The binder covers a surface of the putative HTH-type transcriptional regulator YdfH where several helices meet a group of loops. The helices present mostly aliphatic and aromatic side chains, with a few charged ones, while a loop near the target's N-terminus mixes phenylalanine and proline with lysine and glutamate.

Target sequence: MSTSVDLVYEQVRQMAANFEFKPAERINESELSKRLGASRTPLREAMNRLTAEGLLVFEPGRGFFCQPLTPELVVHLYEVREALETAAIRAAVERASDDHIAAISEFLADTADRYADGTPTKEIVRLDEEFHLMIAELSSNPELVNMIKLTYERIRYVRWIAMRERIDITHSAHLHIFEALENRDAHAAEERMRTHIKTHNAEATEIVGKAYSNLYVPQH

Starting design, a minibinder of 67 residues in four helices: MTPEELKRLLARYIRDVLGDSEEVREVVGIAARAPASSLGEVRLLFADALLFLFARHPEEYVLRVLR

Predicted complex (target, then binder):
């Protein structure tokens, strides 16, 4: 049975992960308390937990805000993603049952046609995240899975921005990774996952960096 | 150049590129009203606003800025 803090935490976490809080706007705790039907104490506890996890930031004297993403933070989060997911797939090669590996094969076959220009970007990101999380679950390490989920939630909107550029190669990269997992080849699985994530990191960093560069204007 | 002068320039830039919809005005307005004591802080505020707008409408806004 979840506590009141746990229920409020999950609700606010989903709002943060879905970018319901506008940048630079203080999160209105009274309004949020009313919207969620939660008293002030469990809401504050939930928001403090989300701050410790990096989805929110607390500014003394000003209150709670959504965590801004800078180019530097994006680079660091993708490095974390790489470390976690390469560890996860190496463990999956060792620990996964054939039945669980077959479930990933079915997922890839069932979703192949959705990696197409006509599919909404957020749907493509969801499918990509699901593939990676299925592999993480095969590590049999819930702590690793939770850390990967949190990393995804912190970078999700950069991935929404960047995914369109990689739609045509994402499914083939997933098939390439899966082949190594299916063959129980830990070295190949790790390397193919690393390469896949490094390619996405480079693109995400470039797009965020270009957004910053476009805001440098000459003085008139 | 002061932080307030840069805020006006960046607010105008974003409205010129993405259009002057109510959503753009609201997000840009919040960034303009936020406290900032340096040009770097102003650029962070408006980059955050721009990336938020990209995420809201990635098929529409990203092409206008990053092409």
């Amino acid at each position: 049975m979840s506590t009141s803090v746990d229920l409020v935490y999950e609700q606010v976490r989903q709002m943060a992960a879905n970018f319901e809080f506008k940048p630079a706007e203080r999160i209105n705790e009274s309004e949020l308390s009313k919207r969620l039907g939660a008293s002030r104490t469990p809401l504050r506890e939930a928001m403090n937990r989300l701050t410790a996890e990096g989805l929110l930031v607390f500014e003394p004297g000003r209150g709670f805000f959504c965590q801004p993403l800078t180019p530097e933070l994006v680079v660091h989060l993708y490095e974390v993603r790489e470390a976690l997911e390469t560890a996860a797939i190496r463990a999956a090669v060792e620990r996964a049952s054939d039945d669980h590996i077959a479930a990933i094969s079915e997922f890839l076959a069932d979703t192949a046609d959705r990696y197409a220009d006509g599919t909404p970007t957020k749907e493509i990101v969801r499918l990509d995240e699901e593939f990676h999380l299925m592999i993480a679950e095969l590590s049999s390490n819930p702590e690793l899975v939770n850390m990967i989920k949190l990393t995804y939630e912190r970078i999700r909107y950069v991935r929404w921005i960047a995914m369109r550029e990689r739609i045509d190669i994402t499914h083939s990269a997933h098939l390439h990774i899966f082949e190594a997992l299916e063959n129980r080849d830990a070295h190949a699985a790790e390397e193919r996952m690393r390469t896949h994530i490094k390619t996405h990191n480079a693109e995400a960093t470039e797009i965020v960096g270009k957004a910053y560069s476009n805001l440098y204007v000459p003085q008139h | 150049m002061t932080p307030e002068e840069l805020k006006r320039l960046l607010a105008r830039y974003i409205r010129d590129v993405l259009g002057d919809s109510e959503e753009v005005r609201e997000v840009v307005g919040i960034a303009a009203r936020a406290p900032a004591s340096s040009l770097g802080e102003v650029r962070l505020l408006f980059a955050d606003a721009l990336l938020f707008l990209f995420a809201r409408h990635p098929e529409e806004y990203v092409l206008r800025v990053l092409r």

All structures and outcomes described here are computed predictions, and none has been tested experimentally. Each round makes one mutation in the reference, meaning the best design so far, and is compared with it.

In round 1, Phe52→Asp replaces a ring on binder helix 3 that rests against target Phe19, Lys22 and Pro23. The mutation is predicted to be strongly deleterious. The variant has no reliably modelled binding pose, probably because a short carboxylate cannot cover the nonpolar surface that an aromatic ring does, and is costly to bury.

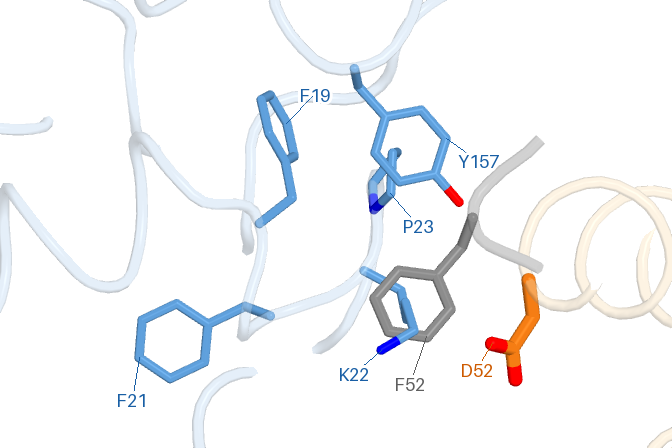
Phe52→Asp, with the old side chain in gray, the new one in orange and target Phe19, Phe21, Lys22, Pro23 and Tyr157 in blue. Throughout, dashed lines are the polar contacts of just the one model drawn; the description keeps to bonds found in a majority of the models.

Round 2 makes Ala34→Ile in a binder loop, where the alanine just grazes target Ala24. Computed binding goes down, and the placement of the binder becomes uncertain. The loop may lack room for a bulky, branched side chain.

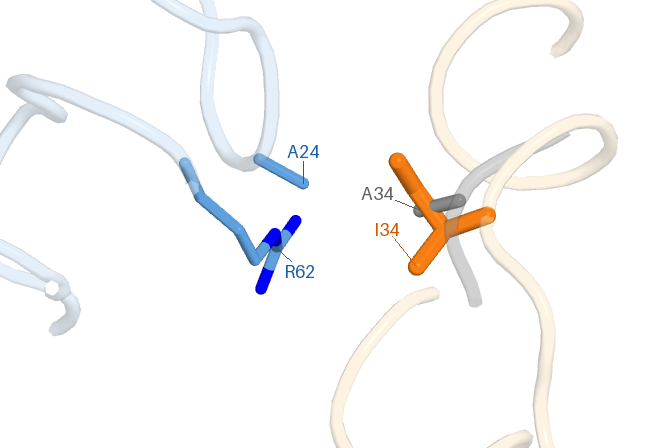
Ala34→Ile beside target Ala24 and Arg62.

Pro58→Val, in round 3, changes a residue at the start of binder helix 4 that lies against target Thr121. The modelled interface deteriorates sharply, leaving no dependable pose. Proline restricts the backbone and often suits the first turn of a helix, so it may position helix 4 in a way that valine cannot.

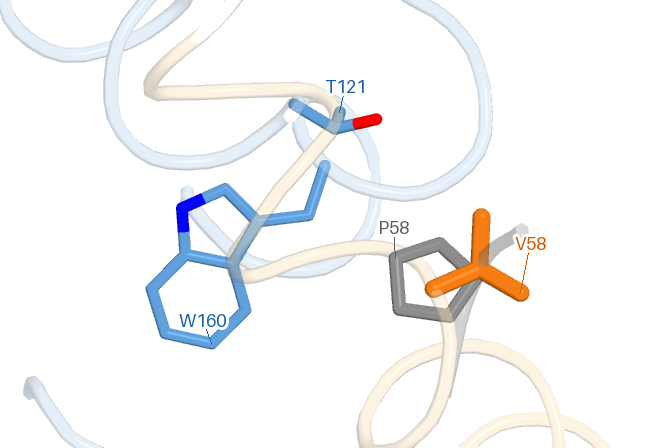
Pro58→Val, with the variant laid onto the earlier design's pose, near target Thr121 and Trp160.

Round 4 introduces Ile30→Arg on binder helix 2, where isoleucine contacts target Lys22, Ala24 and Glu25. This is predicted to diminish binding. Arginine still reaches Ala24 and Glu25, but it loses Lys22 and forms no salt bridge with the glutamate. A nonpolar side chain probably lies along the lysine more comfortably than another positive charge does.

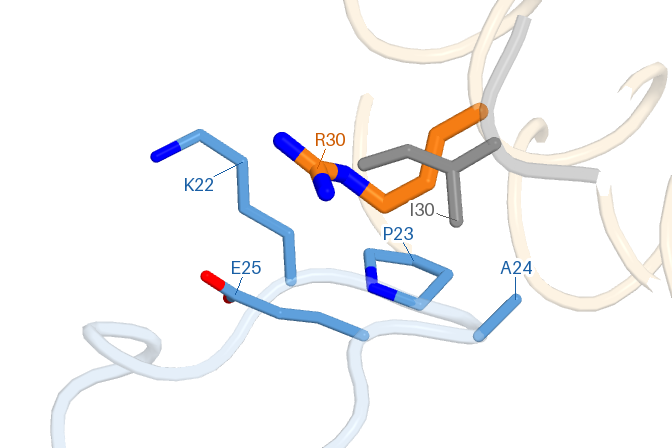
Ile30→Arg against target Lys22, Pro23, Ala24 and Glu25.

In round 5, Met1→Lys alters the binder's N-terminal residue, which has no persistent contact with the target. The change is predicted to be neutral. Lysine finds no partner either, as might be expected of a free terminus. Elsewhere, binder Leu50 and Val65 stop packing against target Leu215 and Asn214, respectively, at no evident cost.

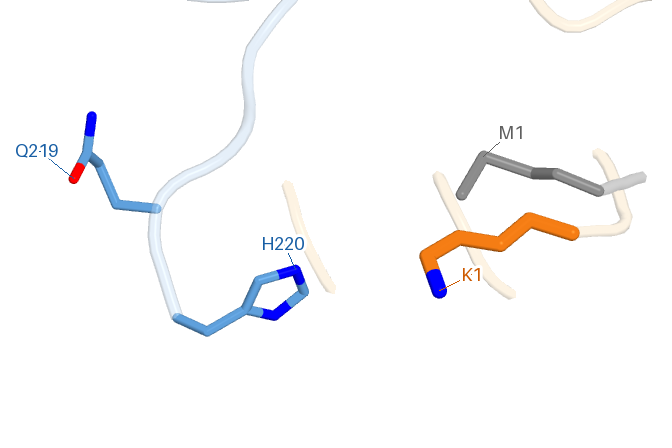
Met1→Lys with target Gln219 and His220.

Arg56→Ala, in round 6, shortens a side chain on binder helix 3 that only brushes target Lys122. Computed binding stays about level. Alanine makes the same marginal contact, suggesting that the arginine's length and charge contribute little.

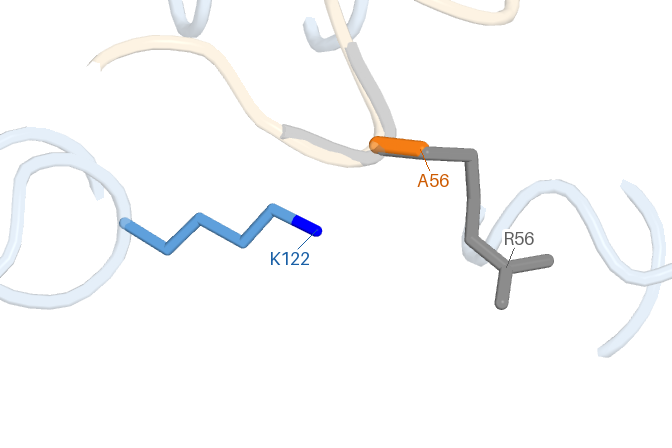
Arg56→Ala near target Lys122.

Round 7 makes Phe46→Trp on binder helix 3, where the ring lightly touches target Leu215. The mutation is predicted to be deleterious, and the complex has no well-defined pose. So slight a contact does not explain the loss, although the larger indole might disturb the binder's own packing.

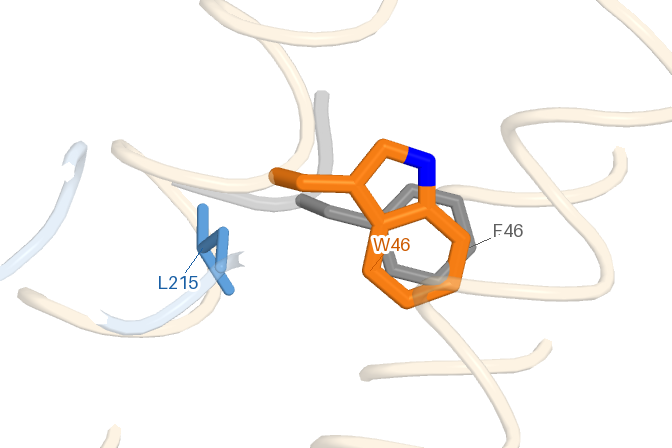
Phe46→Trp next to target Leu215.

In round 8, Glu59→Asp shortens a residue on binder helix 4 that hydrogen-bonds to the backbone and side chain of target Thr121 and forms a salt bridge with target Arg164. The modelled interface neither improves nor deteriorates. Aspartate preserves these interactions, so the carboxylate seems to matter more than its reach, though binder Val65 loses its packing and backbone hydrogen bond with target Asn214. The starting design remains the reference.

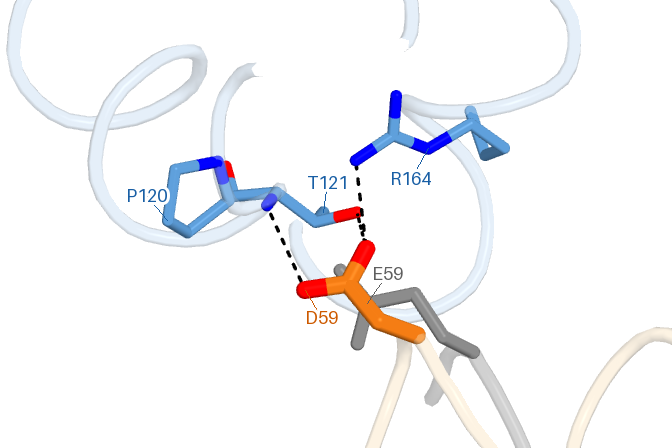
Glu59→Asp with target Pro120, Thr121 and Arg164.

Leu63→Asp, in round 9, replaces a residue on binder helix 4 that makes no lasting contact with the target. Computed binding goes up, and this variant becomes the reference. Aspartate has no steady partner either, and binder Leu50 loses its contact with target Leu215, so the contacts do not account for the gain. A charged group may simply suit this part of the binder better than leucine.

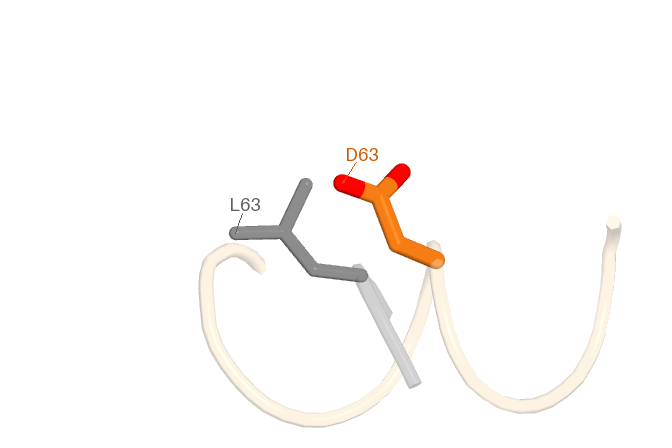
Leu63→Asp, with no target residue close enough to be drawn.

Round 10 applies Glu59→Asp to the reference carrying Asp63, in which the glutamate's only steady contact is its salt bridge with target Arg164. The predicted effect is neutral, and Glu59 stays. Aspartate keeps the bridge and hydrogen-bonds to target Thr121, while binder Ala55 and Pro58 gain contacts with target Lys122. These gains may be offset as binder Glu26 approaches the like-charged target Glu25 and binder Phe52 loses contact with target Tyr157.

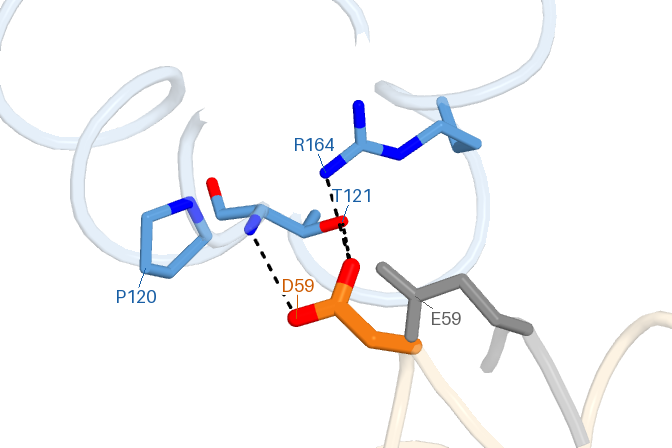
Glu59→Asp beside target Pro120, Thr121 and Arg164.

In round 11, Phe46→Tyr adds a hydroxyl to the binder ring that skims target Leu215. Computed binding is essentially unchanged, and the mutation is not kept. Tyrosine touches Leu215 just as lightly, and binder Met1 picks up a contact with target Val217. Unlike tryptophan, tyrosine retains the ring shape of phenylalanine, which may be why it is tolerated.

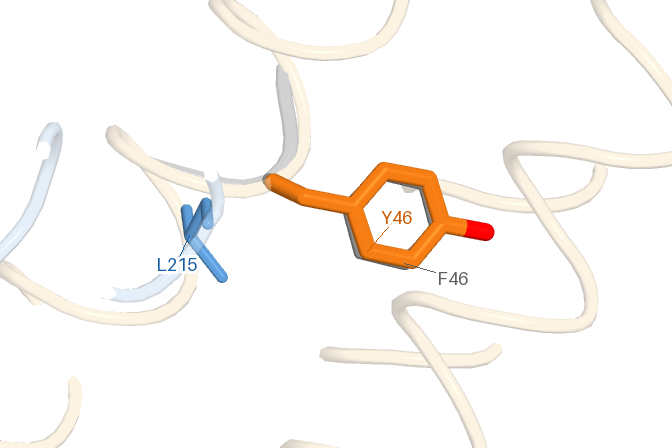
Phe46→Tyr next to target Leu215.

Phe46→Ile, in round 12, exchanges the same ring, with its glancing contact to target Leu215, for a branched aliphatic group. The modelled interface deteriorates, so Phe46 is retained. Isoleucine actually packs more fully against Leu215, and binder Val27 gains a contact with target Lys22, leaving the decline unexplained by contacts. Together, the variants suggest that a single six-membered ring fits best here, perhaps because it supports the binder's fold.

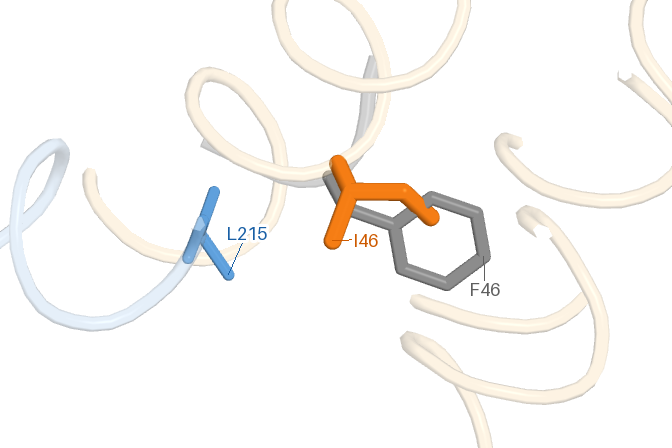
Phe46→Ile beside target Leu215.

Round 13 makes Asp48→Asn on binder helix 3, where aspartate sits against target Pro23 and Pro68. The mutation is predicted to boost binding greatly, and it joins Asp63 in the reference. Asparagine keeps both proline contacts and adds a hydrogen bond to the backbone of target Leu69. A neutral amide is probably easier to bury between prolines than a carboxylate, and it can donate hydrogen bonds as well as accept them. The gain comes even though binder Glu59 loses its salt bridge with target Arg164.

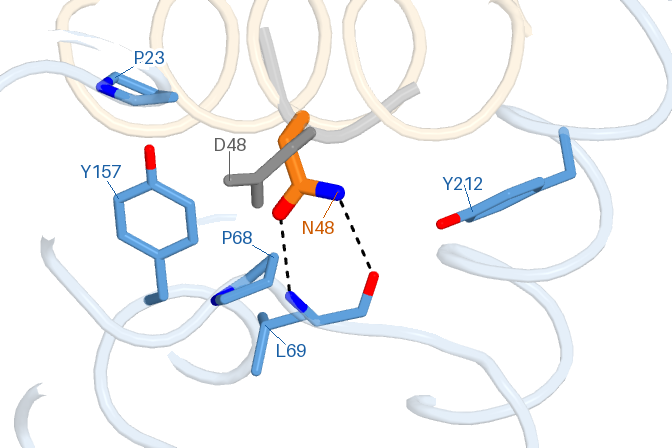
Asp48→Asn among target Pro23, Pro68, Leu69, Tyr157 and Tyr212.

In round 14, Phe52→Tyr modifies the binder ring that now contacts target Phe19, Lys22, Pro23 and Tyr157. It is predicted to be neutral, and the reference stands. Tyrosine keeps all these partners except Tyr157, while binder Leu50 loses target Ala211 and binder Val65 loses its backbone hydrogen bond to target Asn214. Set beside the aspartate variant, this suggests that the aromatic ring is what the site needs.

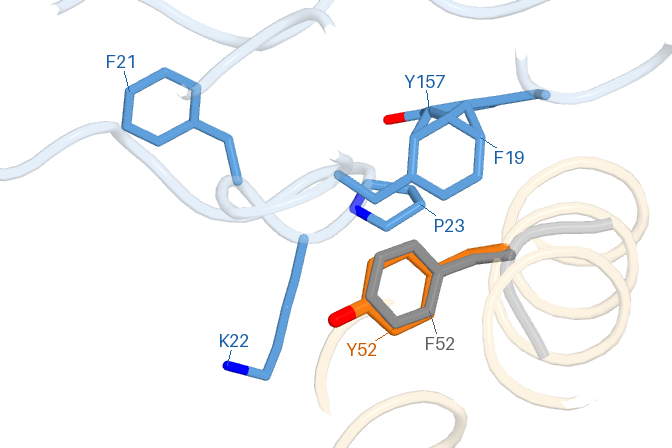
Phe52→Tyr with target Phe19, Phe21, Lys22, Pro23 and Tyr157.

Phe54→Met, in round 15, replaces a ring on binder helix 3 that leans on target Ile161. The mutation is predicted to be beneficial and is carried forward. Methionine maintains that contact, and binder Ala55 now meets Ile161 too. Binder Tyr13 gains packing against target Asn214 as binder Val65 loses it. A slimmer, flexible side chain may let the helix settle more closely around the branched isoleucine.

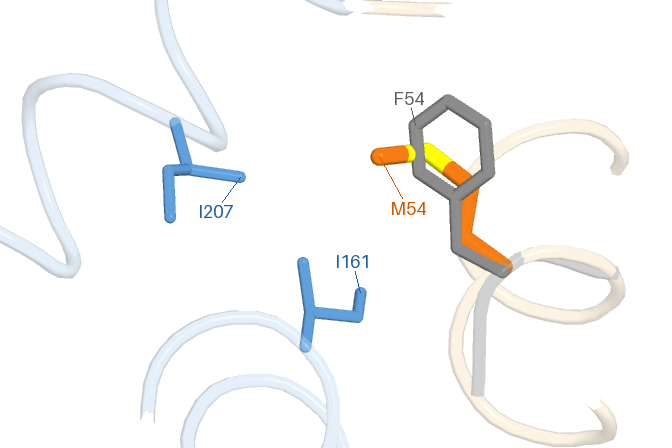
Phe54→Met near target Ile161 and Ile207.

The best design overall is Asp48→Asn + Phe54→Met + Leu63→Asp. Its computed binding is far better than that of the starting design, and its interface is modelled with confidence.

Final sequence: MTPEELKRLLARYIRDVLGDSEEVREVVGIAARAPASSLGEVRLLFANALLFLMARHPEEYVDRVLR

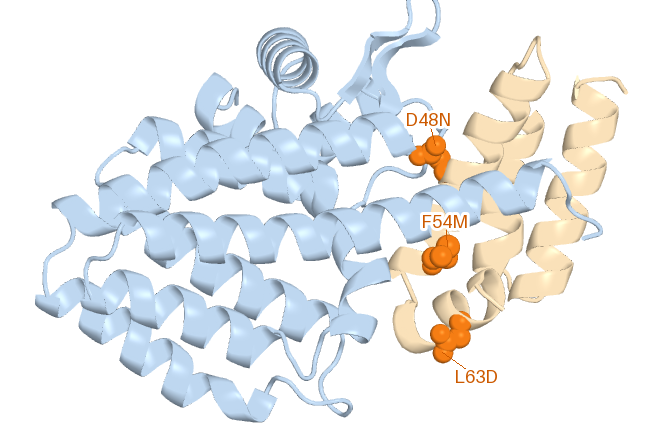
The whole final complex, with the target in pale blue, the binder in pale orange and the side chains that differ from the start as orange spheres.

Against this target, the predictions favor a largely nonpolar interface centered on binder helix 3. Binder Leu50, Leu51, Met54 and Ala55 cover the helical patch formed by target Tyr157, Ile161, Val208 and Ala211, with methionine preferred to phenylalanine at position 54. The target's loops call for phenylalanine or tyrosine at binder position 52, isoleucine rather than arginine at position 30, and a neutral amide at position 48. That amide brings the largest single predicted gain, and in the final model it hydrogen-bonds to target Tyr212 as well as the Leu69 backbone.

Around this core, the predictions favor proline at binder position 58 and accept either acidic residue at position 59, facing target Thr121 and Arg164. They prefer aspartate to leucine at position 63, even though it ends up near the like-charged target Glu165. Binder Leu10 and Tyr13 against target Leu215, and binder Glu26 paired with target Lys22, extend the modelled interface but are not varied here. Binder positions 1 and 56 tolerate the changes tried. The substitutions to avoid, on these predictions, are above all aspartate at 52 and valine at 58, followed by arginine at 30, isoleucine at 34, and tryptophan or isoleucine at 46.